Q: Here is the target, an HPr family phosphocarrier protein from Oscillospiraceae: MTHVKVFFKSANDIKLFIHKLSGYDAAATIGDPENRVNAKSIIGIFSQDLSKPLTLNIDCDHCPEVLDDISEFIVKEDDR

And here is the starting design, an 89-residue minibinder: SSRTVARIKEKVEKIAEAHPALGKIAKKKAKEVMGAKDPLAEFPRVSASLDNEIKALVEAGLSPEGAKKLAKLLHELKQELRKFAEENN

Folding the sequences together gives this model.
């Protein structure tokens, strides 16, 4: 299971994210644990609070190709 | 079950208030789940169909704020339709 934070600046970001993610068989969910939705669903993503980074969970142990494809949406946790 | 049907109708009405054309589509899709021989089998197809409607609206110029509002309403409808499908299987 892979966990990253993602942030979308526009509706076009969301369309591109879903397009890229849908090219892989791995299941993915997005949002807080209490309100996780299908990350490949545009209704699901737009139903989230888009003003802040969202937690993305990808059902894969080693999927560097997926992370590379969506890397433009990934934000780093602040731990400085 | 009758409470779930009432909530589905309420969610469809809220969608129609926000976007009349989408509300008509949502009503038709909700009836497809509620009238299906196997609502659990039908729900994924209807859920994907509703996603396609939002995709089309965004393609046609729906603002991010508009997409958020309609998606929240459709998300609530999907939750009620899933409950209906689970109750009637």
């Amino acid at each position: 299971m892979t966990h990253v934070k993602v942030f979308f600046k526009s509706a076009n970001d969301i369309k591109l994210f879903i397009h890229k993610l849908s090219g892989y068989d791995a299941a993915a969910t997005i949002g807080d644990p209490e309100n996780r939705v299908n990350a490949k669903s545009i209704i699901g993503i737009f139903s989230q609070d888009l003003s802040k980074p969202l937690t993305l969970n990808i059902d894969c142990d080693h999927c560097p190709e997926v992370l590379d494809d969506i890397s433009e949406f990934i934000v780093k946790e602040d731990d400085r | 079950s009758s409470r779930t049907v009432a909530r589905i109708k309420e969610k469809v009405e809220k969608i129609a208030e926000a976007h009349p054309a989408l509300g008509k589509i949502a009503k038709k899709k909700a009836k497809e789940v509620m009238g299906a021989k196997d609502p659990l089998a039908e729900f994924p197809r209807v859920s994907a169909s509703l996603d396609n409607e939002i995709k089309a609206l965004v393609e046609a110029g729906l603002s991010p704020e508009g997409a958020k509002k309609l998606a929240k309403l459709l998300h609530e409808l999907k939750q009620e339709l899933r409950k209906f499908a689970e109750e009637n299987n």

How does it sit?

A: Binder helices 3 and 4 cover target I42, I43 and F46, with polar links to target S41 and K15. All structures and binding effects here are predictions, not experimental findings. Each step is compared with the baseline, the best design so far.

Q: Binder D51 hydrogen-bonds to target S41 and the I43 backbone, while binder K72 touches target S47. Is binding preserved, improved or reduced following D to S at position 51 and K to R at 72?

A: Greatly reduced, in the prediction. No reliable pose emerges, perhaps because serine cannot reproduce aspartate's hydrogen bonds, though either edit could contribute.

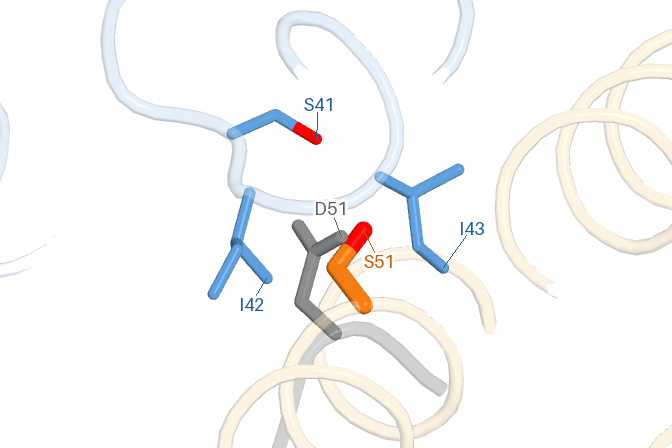
D to S at 51, overlaid on the earlier pose by target S41, I42 and I43 (old side chain gray, new orange, target blue). The close-ups each come from a single predicted structure, whose polar contacts are dashed; only those that persist from model to model count as bonds in the text.

Q: Binder K78 rests on target I43. With D to L at 51 and K to Y at 78, does the binder become less sticky?

A: Yes, far less sticky by prediction, with no dependable pose. Leucine's side chain cannot hydrogen-bond, which again casts suspicion on position 51.

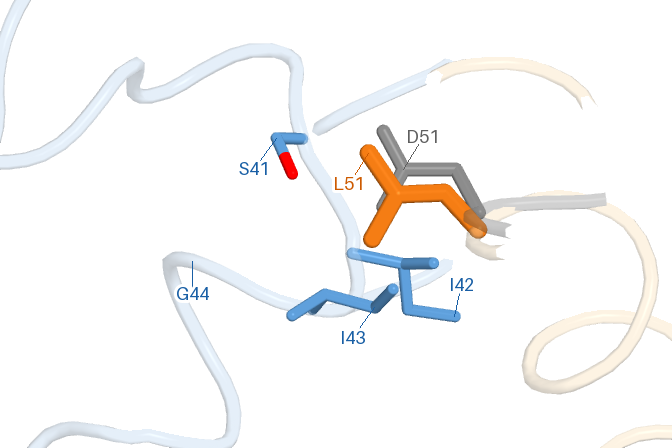
D to L at 51, overlaid on the earlier pose by target S41 to G44.

Q: Binder P64 grazes target F46. Do P to F at 64 and K to E at 72, beside target S47, push affinity up or down?

A: Sharply up, as modelled, and this becomes the baseline. F64 nestles against target S10, A11, F46 and L50, while E72 makes little contact. Binder K68 gains hydrogen bonds to the target backbone at F46 and Q48. Filling that largely nonpolar patch probably helps, though neither edit is isolated.

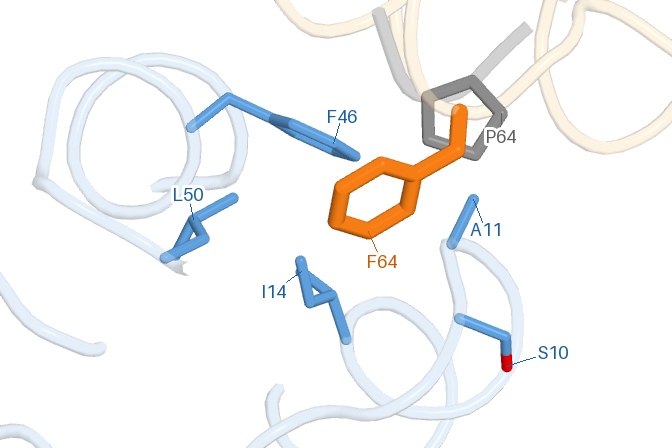
P to F at 64, with target S10, A11, I14, F46 and L50.

Q: Binder K55 brushes target I42, and binder A71 meets target F46. With K to E at 55 and A to G at 71, would binding get stronger?

A: Yes, it is predicted to, and both edits carry forward. E55 settles against target I42, while G71 only skims target I43 and F46. Closer packing at 55 or extra room at 71 might explain it.

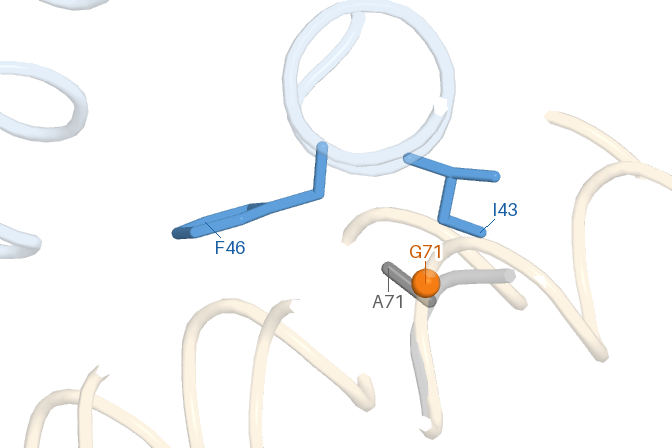
A to G at 71, with target I43 and F46.

Q: Binder L50 lightly touches target I43, and binder E55 contacts target I42. Would L to S at 50 and E to M at 55 leave binding unaffected?

A: No, predicted binding drops steeply, leaving no trustworthy pose. Losing leucine might loosen the binder's own core, but the contacts do not settle the cause.

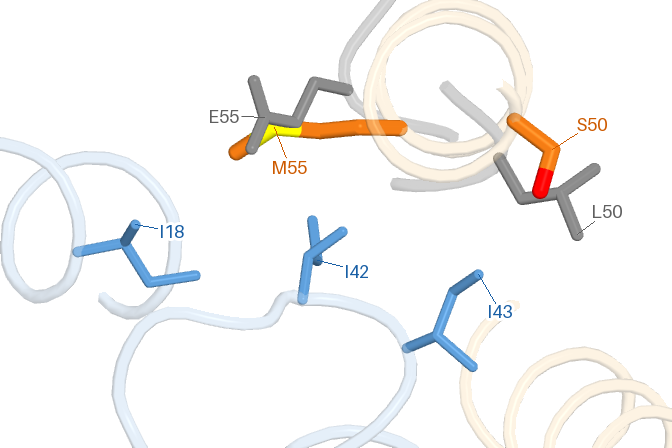
L to S at 50 and E to M at 55, with target I18, I42 and I43.

Q: Binder E59 forms a salt bridge with target K15, and binder K78 now hydrogen-bonds to target S41 besides touching I43. How does binding fare following E to N at 59 and K to L at 78?

A: It is preserved in the prediction, and the baseline stays. N59 hydrogen-bonds to target K15, and L78 keeps the target I43 contact. Binder D51 gains a hydrogen bond to the target I42 backbone, possibly offsetting the lost links.

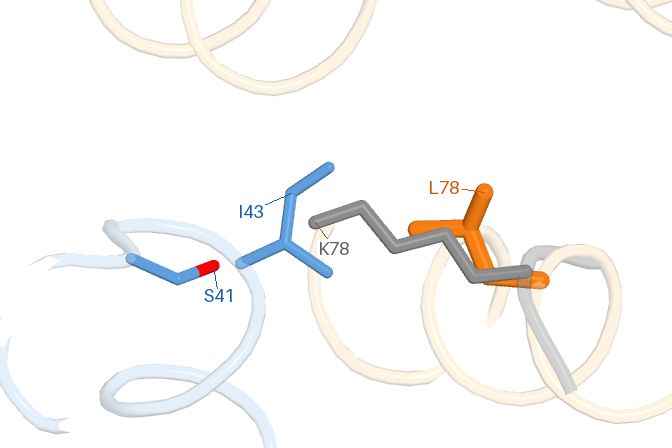
K to L at 78, with target S41 and I43.

Q: Binder E55 and L74 lie against target I42 and I43 respectively. With E to D at 55 and L to N at 74, does the binder become less sticky?

A: Yes, much less, as computed, and its placement is uncertain. Polar asparagine probably suits target I43 poorly, though shortening residue 55 may also hurt.

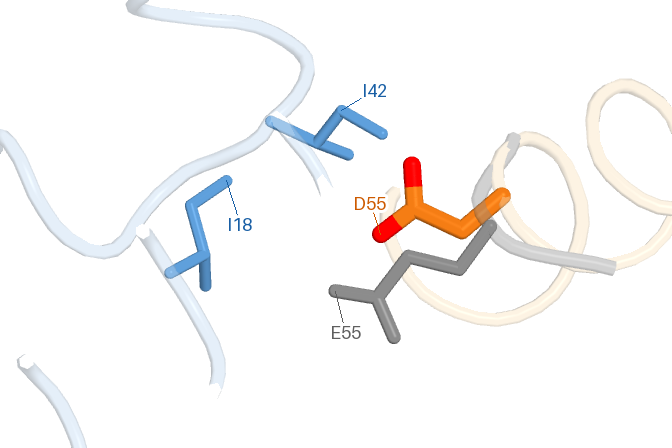
E to D at 55, overlaid on the earlier pose by target I18 and I42.

Q: At those same contacts, do E to Q at 55 and L to M at 74 push affinity up or down?

A: Neither, it seems from the prediction, so the baseline holds. Q55 only grazes target I42, while M74 still covers I43, suggesting that another greasy side chain can serve there.

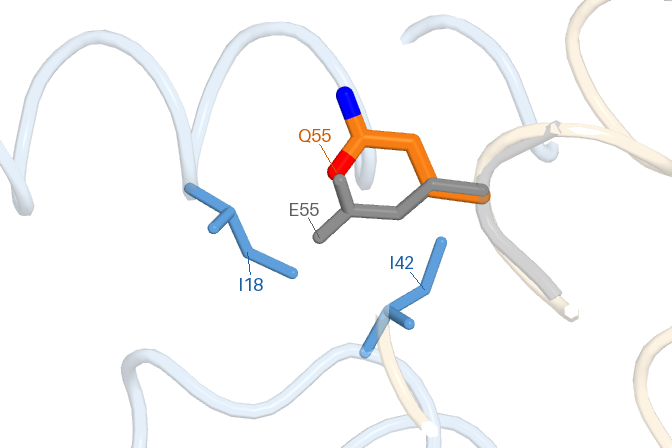
E to Q at 55, with target I18 and I42.

Q: Binder E59 pairs with target K15, and binder K78 reaches target S41 and I43. With E to D at 59 and K to L at 78, would binding get stronger?

A: No, expected binding stays about the same, and neither edit is kept. D59 retains the salt bridge and L78 the target I43 contact, so lysine's hydrogen bond looks replaceable.

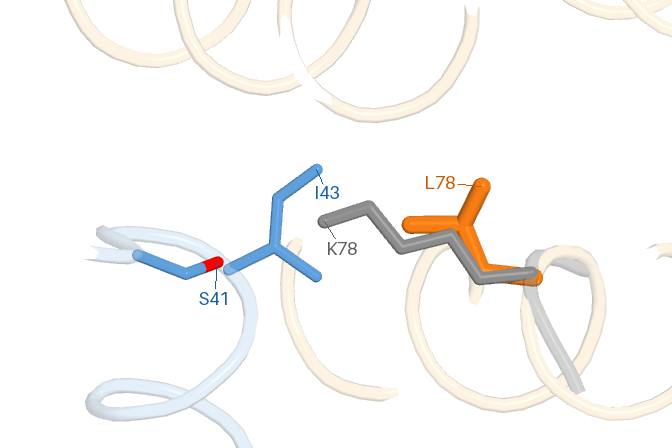
K to L at 78, beside target S41 and I43.

Q: Binder I54 sits against target I42 and I43, while binder E72 skims target F46 and S47. Is it true that I to L at 54 and E to K at 72 would leave binding unaffected?

A: No, predicted binding rises, giving a new baseline. L54 touches both isoleucines, and K72 regains target S47. Binder K68 adds contact with target L50 but loses its bond to the Q48 backbone. Leucine may fit better, or the restored lysine may help.

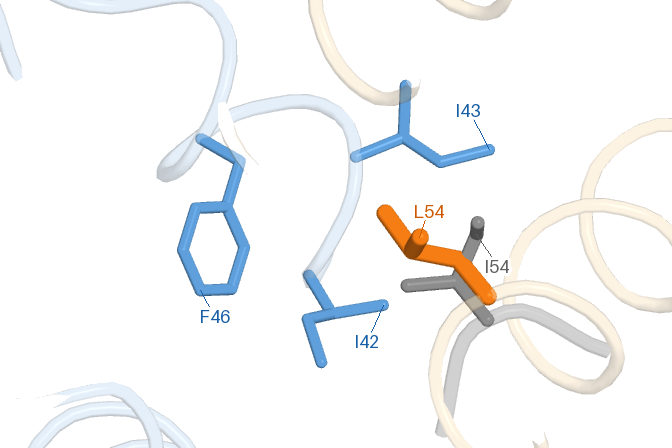
I to L at 54, with target I42, I43 and F46.

Q: Binder A67 touches target F46, and binder H75 touches target S47. Is binding preserved, improved or reduced following A to F at 67 and H to L at 75?

A: Heavily reduced, as modelled, without a convincing pose. A ring at 67 may crowd target F46, or leucine may suit the polar S47 poorly.

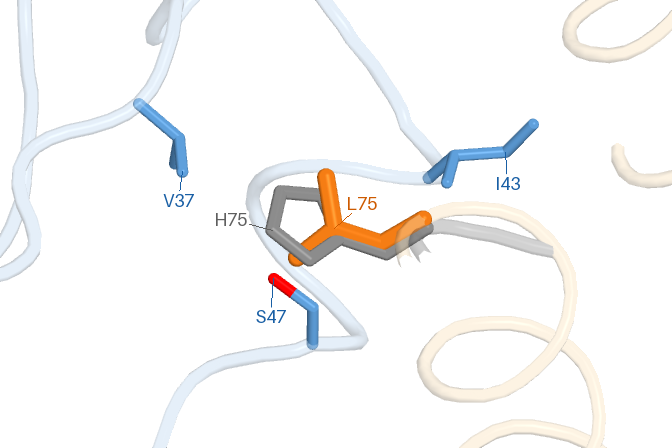
H to L at 75, overlaid on the earlier pose by target V37, I43 and S47.

Q: Binder F64 spans target S10, A11, F46 and L50, and binder K72 meets target S47. With F to L at 64 and K to Y at 72, does the binder become less sticky?

A: Yes, it is predicted to be less sticky. Of those partners, L64 keeps only A11, and Y72 makes no lasting contact. Leucine probably reaches too little of the patch, though the tyrosine may share the blame.

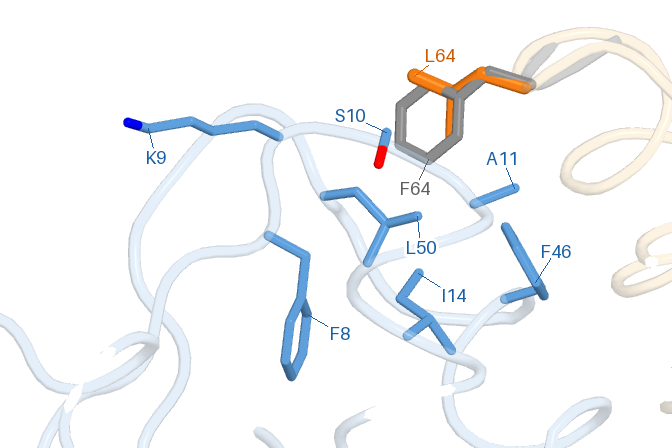
F to L at 64, with target S10, A11, F46 and L50.

Q: Binder E42 has no consistent target contact, and binder E59 leans on and pairs with target K15. Do E to A at 42 and E to D at 59 move affinity up or down?

A: Neither direction, as computed, so the baseline stands. A42 also lacks a steady partner, and D59 keeps the salt bridge, so the shorter acid apparently suffices.

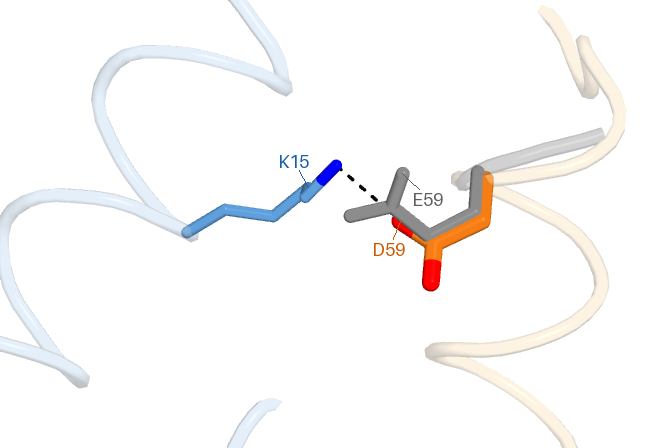
E to D at 59, with target K15.

Q: Binder D51 bonds to target S41 and I43, and binder K68 lies along target F46 and L50. With D to A at 51 and K to I at 68, would binding get stronger?

A: No, it is expected to weaken greatly. I68 keeps both contacts, but A51 merely touches target I43. The aspartate's hydrogen bonds vanish, as does binder K78's bond to target S41, which likely explains the fall.

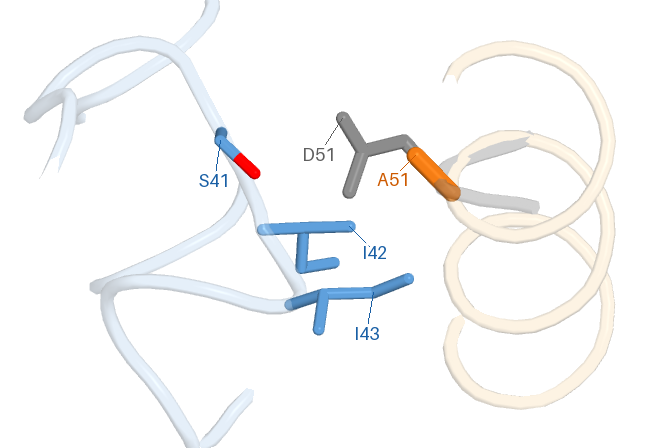
D to A at 51, with target S41, I42 and I43.

Q: Binder F64 and K68 share target F46 and L50. Would F to M at 64 and K to L at 68 leave binding unaffected?

A: Yes, essentially unaffected in the prediction, and the baseline remains. M64 loses target F46 but reaches S10, A11 and L50, while L68 keeps both contacts. Methionine's length seems to stand in for the ring, and position 68 may not need a charge.

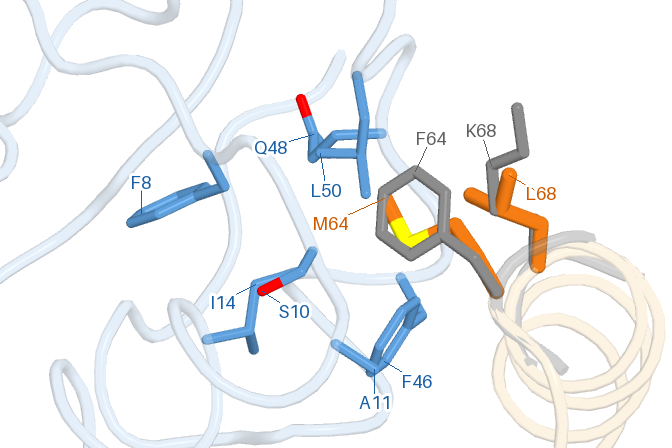
F to M at 64 and K to L at 68, with target S10, A11, F46 and L50.

Q: Binder D51 bonds to target S41 and I43, and binder A67 abuts target F46. Is binding preserved, improved or reduced following D to K at 51 and A to Y at 67?

A: Severely reduced, by prediction, with no reliable placement. Lysine cannot accept aspartate's hydrogen bonds and tyrosine may be too bulky, so either could be responsible.

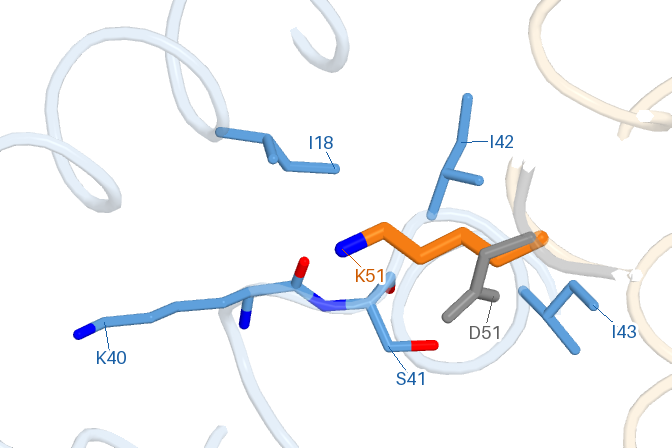
D to K at 51, overlaid on the earlier pose by target K40, S41, I42 and I43.

Q: Which design ranks best overall?

A: The one carrying I to L at 54, K to E at 55, P to F at 64 and A to G at 71, with K72 restored. Its pose is confidently modelled, and its predicted binding far exceeds the start's: SSRTVARIKEKVEKIAEAHPALGKIAKKKAKEVMGAKDPLAEFPRVSASLDNELEALVEAGLSFEGAKKLGKLLHELKQELRKFAEENN

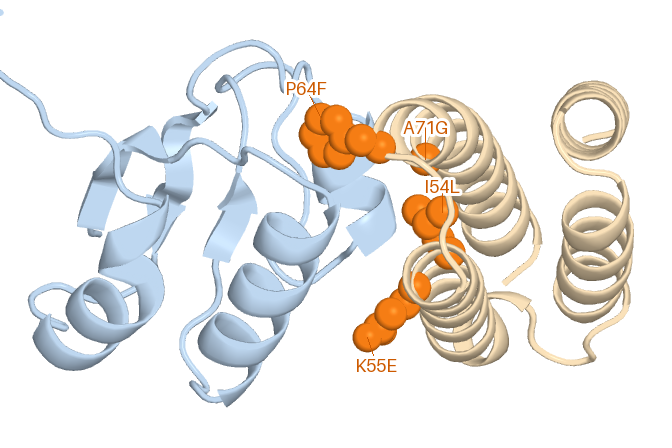
The whole final complex, with the target pale blue, the binder pale orange and side chains differing from the start as orange spheres.

Q: What does this target want from a binder?

A: The predictions favor aspartate at binder position 51, hydrogen-bonding to target S41 and the I43 backbone. Nearby, they favor nonpolar cover for target I42 and I43, with leucine at 54 and leucine or methionine at 74. Phenylalanine or methionine at 64 reaches the patch around target A11 and L50, helped by lysine or leucine at 68. An acid or asparagine at 59 suits target K15, and lysine or leucine serves at 78. The best design also keeps small residues at 67 and 71 near target F46, with binder K72 and H75 against target S47.

Because the edits come in pairs, individual blame is inferred, but the predictions discourage replacing D51, putting aromatic rings at 67, or swapping binder L50 or L74 for small polar residues.